# Interface mutations in a minibinder against bovine Ran guanine nucleotide release factor

The binder covers a surface of bovine Ran guanine nucleotide release factor that comprises a proline-containing loop, several strands and an adjoining helix. Acidic side chains lie among small hydrophobic patches, and the 87-residue minibinder meets them mainly through its second helix, first strand and loops.

Target sequence: MEPTRDNPLFGGAFSATLPPGAIDVSDLRPVPDHQEVFCHRVTDQSLIVELLELQAHVQGEEAARYHFEDVGGVQEARAVQVETVQPLVLEKLALRGCCQEAWILSGQQQVAKENQQVAKYVTLHQALLRLPQYQTDLLLTFNQPPPENRSSLGPENLSIPPWSLGDFEQLVTSLTLHDPNIFGPE

Starting binder: MELLIRFKAGGEIVPVEIESEDLDPSSLFKTLIKGAGDEDFSDDFAGMIIIISLLRAIQYLAKKLEETGEPVQLPPLKGALVVEEAQ

Structure prediction before any mutation:
Amino acid sequence: MEPTRDNPLFGGAFSATLPPGAIDVSDLRPVPDHQEVFCHRVTDQSLIVELLELQAHVQGEEAARYHFEDVGGVQEARAVQVETVQPLVLEKLALRGCCQEAWILSGQQQVAKENQQVAKYVTLHQALLRLPQYQTDLLLTFNQPPPENRSSLGPENLSIPPWSLGDFEQLVTSLTLHDPNIFGPE
Amino acid sequence: MELLIRFKAGGEIVPVEIESEDLDPSSLFKTLIKGAGDEDFSDDFAGMIIIISLLRAIQYLAKKLEETGEPVQLPPLKGALVVEEAQ
């Protein structure tokens, strides 16, 4: 067992370096086993790591666009705008041994809660790590909704800065697979 | 046809039955919230993110079931999410 990993994910089958102040949402409510969800202690930022079935009908940067737009479609976003799509450098990923292609996308989605007339823009950064030998699209999302009208920065909270894109990129590059047996046939 | 969806959350298996005609996001969302017993998912961004992820995972597997005619499950984490025709 390697002692260098900060946080076990998916029962320890994966691990990753989480940014500071991350609260594991599964400690607060049931979370389906195919996802790991974290919230910032004082801001409205969140992170999700998902194990999804590979969408083999899309390839290249269109695969990243597909996942981003599908999220918008499922939540009935009024607007979905992709700002950038860039390949990730596979050699820098801890998952480079099983990851065949990787993308990072940044964009915005205009969403409204069921009872609200005014929609808000949420900034999202998504990393797609494709593991075709395991029939898996591994998707990581960093959500940055607009701040609430109230300040979330109290004296105690000044020591925990908002998460940055760099913090998200460190999570993505650190993600490590320890137990490939979670990808079983049958 | 009627589908049986089983997913694991918090160490428990949650069964949900739904008609294949009701896999649109609105219908599936309402059914999953009732089946899971978590009525607060829609009220904050974390809850929305969780349910959207589950909806998408279910829809992807339901499409595969339609193509193959056999029970399907999410390839990673055996038993974490299974979709089949209800018997």

All structures and outcomes here come from a predictive model rather than measurement, and real binding may differ. Mutations are always in the binder, and each variant is compared with the reference, the best design up to that point.

## 1. Tyr60Arg and Leu77Tyr

Tyr60, in the second helix, touches target Gln55 and Tyr66 and hydrogen-bonds to Asp70; loop residue Leu77 lies against target Phe10, Leu51 and Ile182. The pair is computed to be unfavorable and is dropped. Arg60 gains a salt bridge to target Asp70, but Tyr77 loses Phe10, Leu51 and a backbone hydrogen bond to Ile182, which may outweigh it.

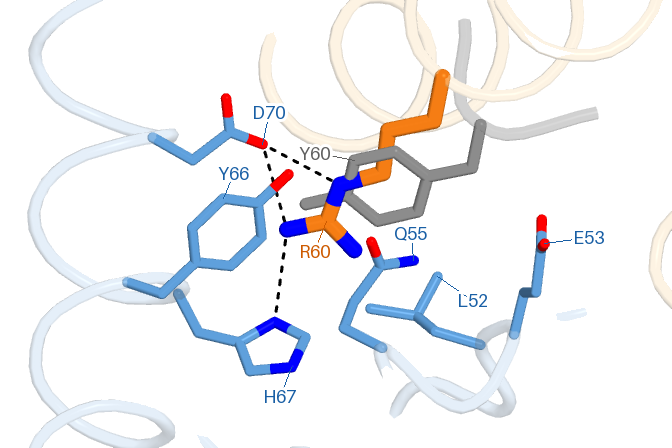
Tyr60Arg near target Gln55, His67 and Asp70, with the old side chain gray, the new one orange and target residues blue. Each close-up shows one of several predicted models, with close polar atoms joined by dashes; the text goes by what most predictions agree on, which may be fewer bonds.

## 2. Arg56Leu and Tyr60Ile

Arg56, one helical turn from Tyr60, forms salt bridges with target Glu50 and Asp70 and hydrogen-bonds to His67. Replacing both residues is computed to be strongly unfavorable, so the starting design stays. No reliable bound arrangement emerges, plausibly because aliphatic side chains leave those carboxylates without partners.

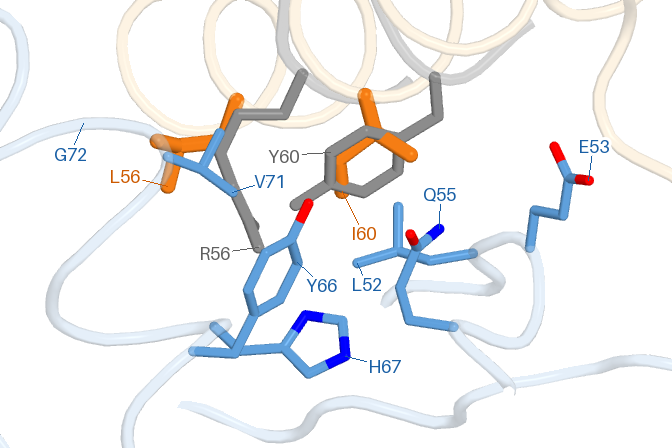
Arg56Leu and Tyr60Ile beside target Tyr66, His67 and Val71.

## 3. Phe41Tyr and Tyr60Lys

Loop residue Phe41 rests on target Arg29, while Tyr60 engages target Asp70. This variant, computed to be favorable, becomes the reference. Tyr41 keeps its packing and adds a hydrogen bond to the target Pro30 backbone, and Lys60 forms a salt bridge with Asp70. Either could explain the gain.

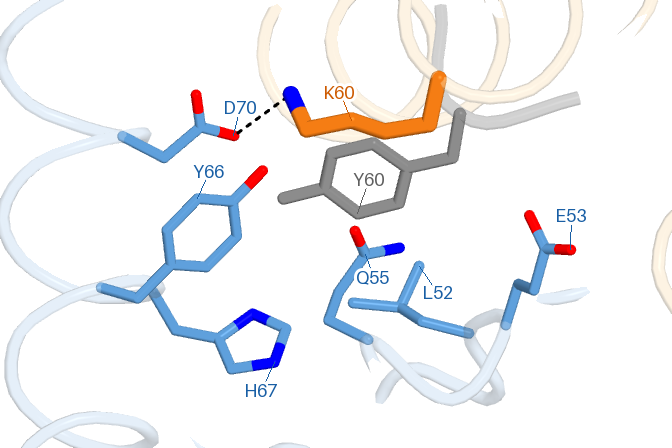
Tyr60Lys near target Tyr66 and Asp70.

## 4. Pro75Arg and Ala80Asn

In the C-terminal loop, Pro75 contacts target Glu53 and Gln135, and Ala80 grazes target Asp33. The mutations are computed to be unfavorable and are discarded. Asn80 meets target Asp33 and His34, while Arg75 trades target Glu53 for a salt bridge with Glu186, perhaps a poor exchange at an exposed chain end.

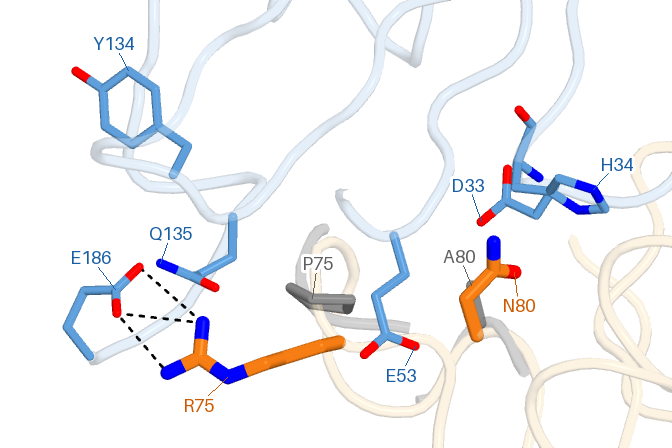
Pro75Arg and Ala80Asn with target Asp33, His34, Gln135 and Glu186.

## 5. Ile49Gln, Pro76Tyr and Leu77Tyr

Helical Ile49 covers target Ile48 and Asn143; Pro76 and Leu77 share target Leu51 and reach Phe183 and Ile182, respectively. Together the changes are computed to be unfavorable, and none is kept. Both tyrosines add hydrogen bonds to the target backbone, but Gln49 leaves target Ile48. Lost hydrophobic packing or proline rigidity may be responsible.

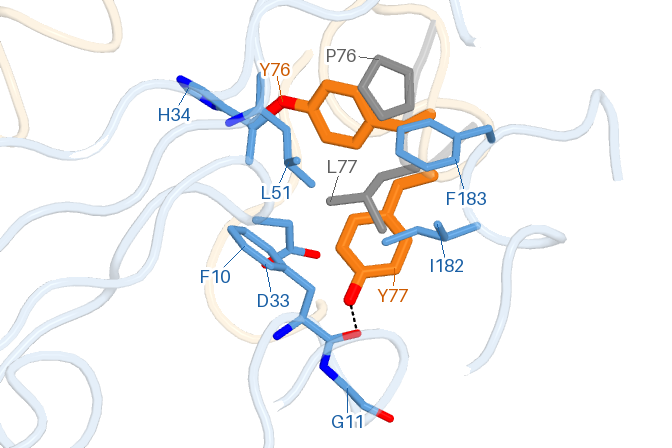
Pro76Tyr and Leu77Tyr among target Phe10, Leu51, Ile182 and Phe183.

## 6. Leu55Ile and Pro75Lys

Helical Leu55 touches target Val74, and Pro75 adjoins target Glu53 and Gln135. The result is computed to be favorable, and both mutations carry forward. Ile55 preserves its contact, whereas Lys75 hydrogen-bonds to target Gln135 and, through its backbone, to Glu53 and Gly184. These bonds may help, although neither mutation is tested alone.

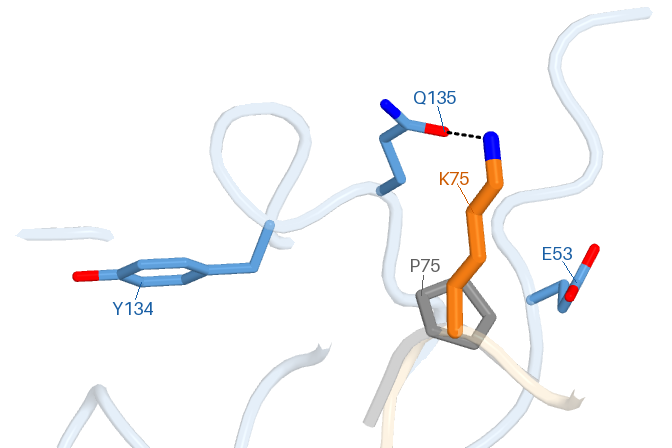
Pro75Lys beside target Glu53 and Gln135.

## 7. Ile50Leu and Leu77Met

Helical Ile50 lies against target Arg29 and Pro32; Leu77 now meets target Asp33, His34 and Ile182. These substitutions are computed to be unfavorable, leaving the reference unchanged. Both positions keep their partners, adding target Val31 and Leu51 respectively, so their contacts do not explain the result.

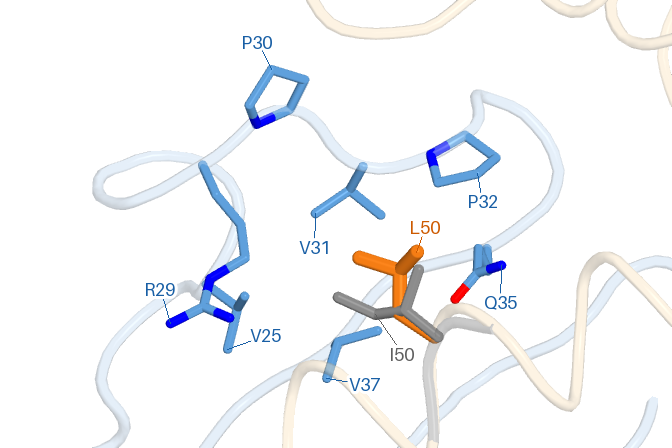
Ile50Leu near target Arg29, Val31 and Pro32.

## 8. Tyr41Trp, Ile50Gly and Lys78Met

Tyr41 hydrogen-bonds to target Pro30, Ile50 covers target Arg29 and Pro32, and loop residue Lys78 skims target Ile182. Computed to be unfavorable, the combination is set aside. Met78 reaches target Gly184 and Pro185, but Trp41 loses the hydrogen bond and Gly50 the packing. Glycine may also destabilize the helix.

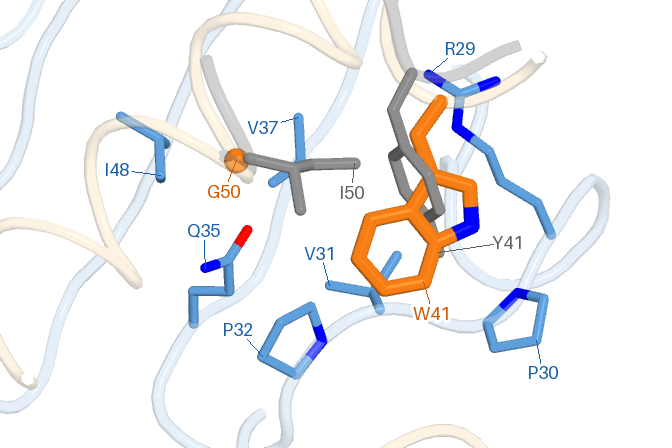
Ile50Gly and Tyr41Trp along target Arg29, Pro30 and Pro32.

## 9. Gly10Leu and Ser53Asn

Gly10 sits in a loop just within reach of target Pro30, Val31 and Asp33; helical Ser53 hydrogen-bonds to target His34, Gln35 and Glu50. The variant is computed to be unfavorable, and the reference stands. Leu10 settles against Pro30, but of the three bonds Asn53 retains only that to Gln35, suggesting that serine fits better.

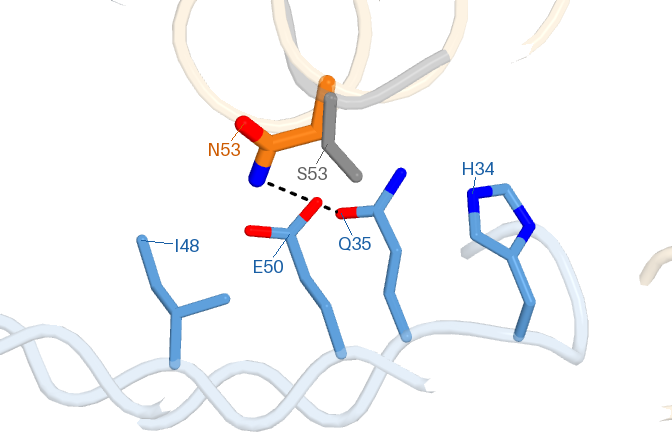
Ser53Asn among target His34, Gln35 and Glu50.

## 10. Phe45Ser and Ile49Met

Early in the second helix, Phe45 touches target Pro145, and Ile49 touches target Ile48 and Asn143. By a slight margin the pair is computed to be favorable and joins the reference. Ser45 hydrogen-bonds to target Asp44 and Ser46, while Met49 extends its packing to target Thr141. A hydroxyl may suit this polar edge, and methionine keeps the neighboring contact hydrophobic.

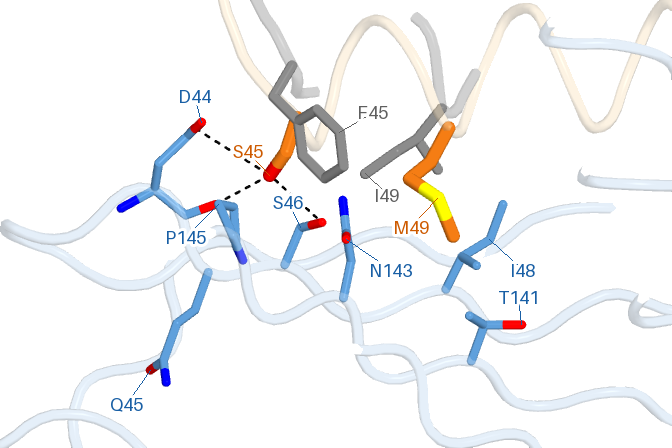
Phe45Ser and Ile49Met with target Asp44, Ser46, Ile48 and Thr141.

## 11. Ile52Asn and Lys75Pro

Helical Ile52 contacts target Val71, Val74 and Gln75, and the Lys75 backbone bonds to target Glu53. Changing both is computed to be unfavorable; neither mutation is retained. Asn52 keeps only Val74, and Pro75 lacks the backbone bond. A polar amide probably suits the valine patch poorly, though either loss could matter.

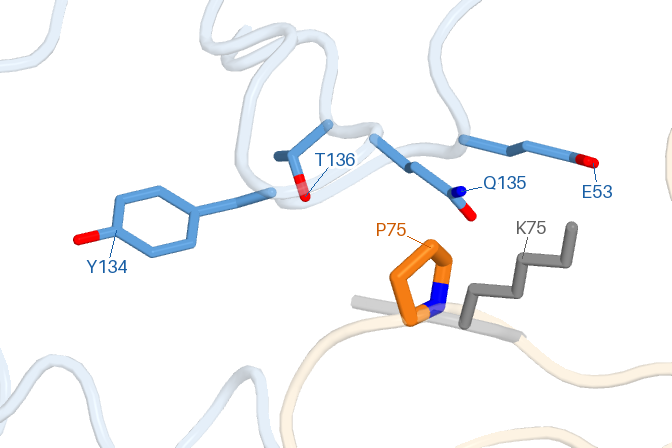
Lys75Pro beside target Glu53 and Gln135.

## 12. Asp40Tyr, Lys60Leu and Pro76Asn

Loop residue Asp40 brushes target Arg29, Lys60 pairs with target Asp70, and Pro76 rests on target Leu51, Leu52, Glu53 and Thr136. This set is computed to be unfavorable and is dropped. Tyr40 reaches target Pro30 and Asn76 bonds to the target backbone, but Leu60 forfeits the salt bridge, a likely cost.

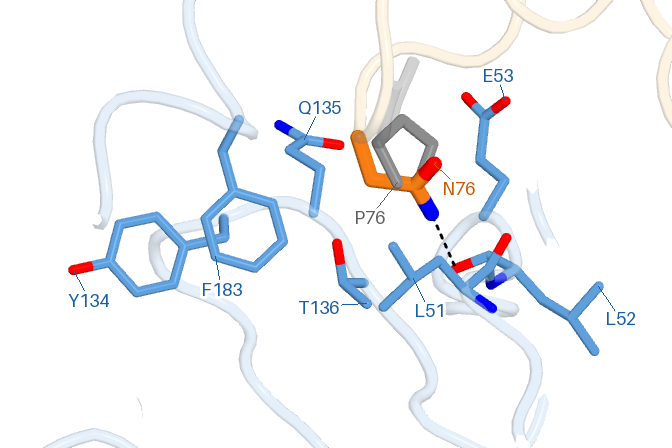
Pro76Asn near target Leu51, Leu52 and Thr136.

## 13. Lys60Arg and Lys75Phe

The two lysines engage target Asp70 and Glu53, respectively. Their replacement is computed to be unfavorable, so both stay. Arg60 preserves the salt bridge, while Phe75 lies against target Glu53, Gln135 and Pro185 without the backbone bond. That loss may contribute, as may reduced packing by binder Met49.

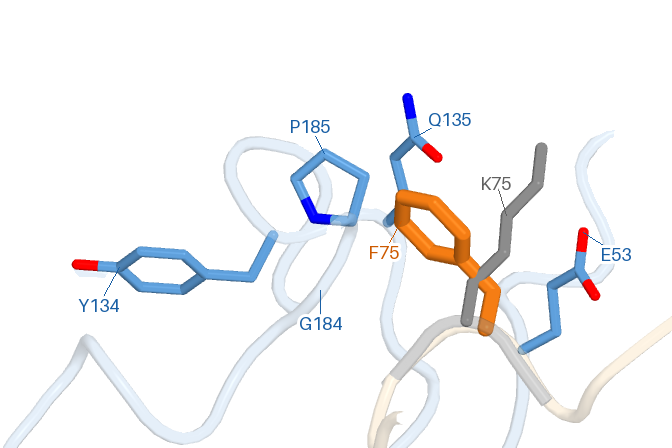
Lys75Phe with target Glu53, Gln135 and Pro185.

## 14. Gly10Asn, Phe29Arg and Asp40Ser

Gly10 lightly contacts target Val31 and Asp33, Asp40 grazes target Arg29, and Phe29 in the first helix has no stable target partner. The trio is computed to be slightly favorable and is adopted. Asn10 makes a backbone hydrogen bond with target Ser26, and Ser40 bonds to target Arg29, while the binder's new Arg29 hardly reaches the target. The added bonds may account for the small gain.

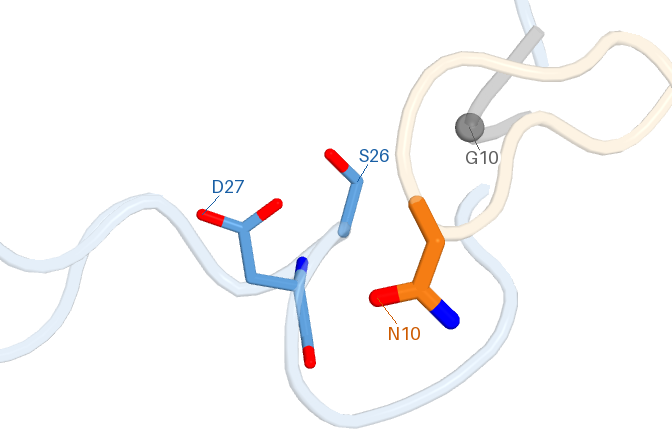
Gly10Asn near target Ser26 and Asp27, with the old binder superimposed on the new pose.

## The resulting design and the target's preferences

Variant 14 is the best overall, computed to be far more favorable than the start. It carries Gly10Asn, Phe29Arg, Asp40Ser, Phe41Tyr, Phe45Ser, Ile49Met, Leu55Ile, Tyr60Lys and Pro75Lys.

Final binder: MELLIRFKANGEIVPVEIESEDLDPSSLRKTLIKGAGDESYSDDSAGMMIIISLIRAIQKLAKKLEETGEPVQLKPLKGALVVEEAQ

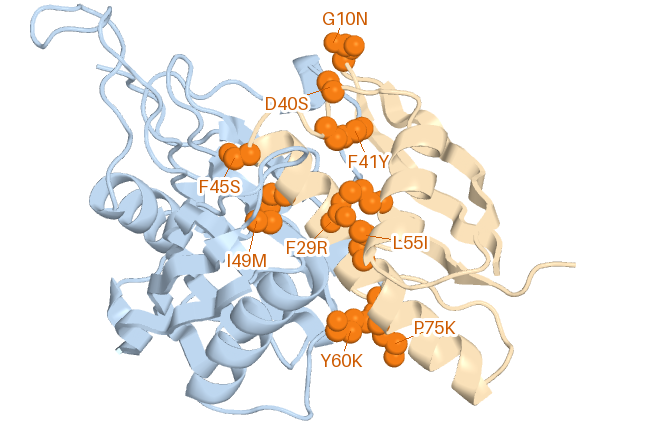
The final complex, with the target pale blue, the binder pale orange and side chains that differ from the start as orange spheres.

Because every variant combines mutations, preferences at single positions remain inferences. Along the binder's second helix, the predictions favor Arg56 and Lys60 facing target Asp70, and small hydroxyl side chains at 45 and 53 facing target Ser46 and Glu50. They favor hydrophobic residues at 49 against target Ile48, at 50 against Pro32, and at 52 and 55 against Val74. In the binder's loops, they favor Tyr41 bonding to target Pro30, and Lys75, Pro76 and Leu77 spanning target Glu53, Leu51 and Ile182.

The predictions disfavor variants that remove the positive charges at binder positions 56 and 60, put amides at 49, 52 or 53, or replace Ile50, Pro76 or Leu77. Even similar side chains deserve caution, since arginine at 60 or 75 and leucine at 50 appear only in variants computed to be unfavorable.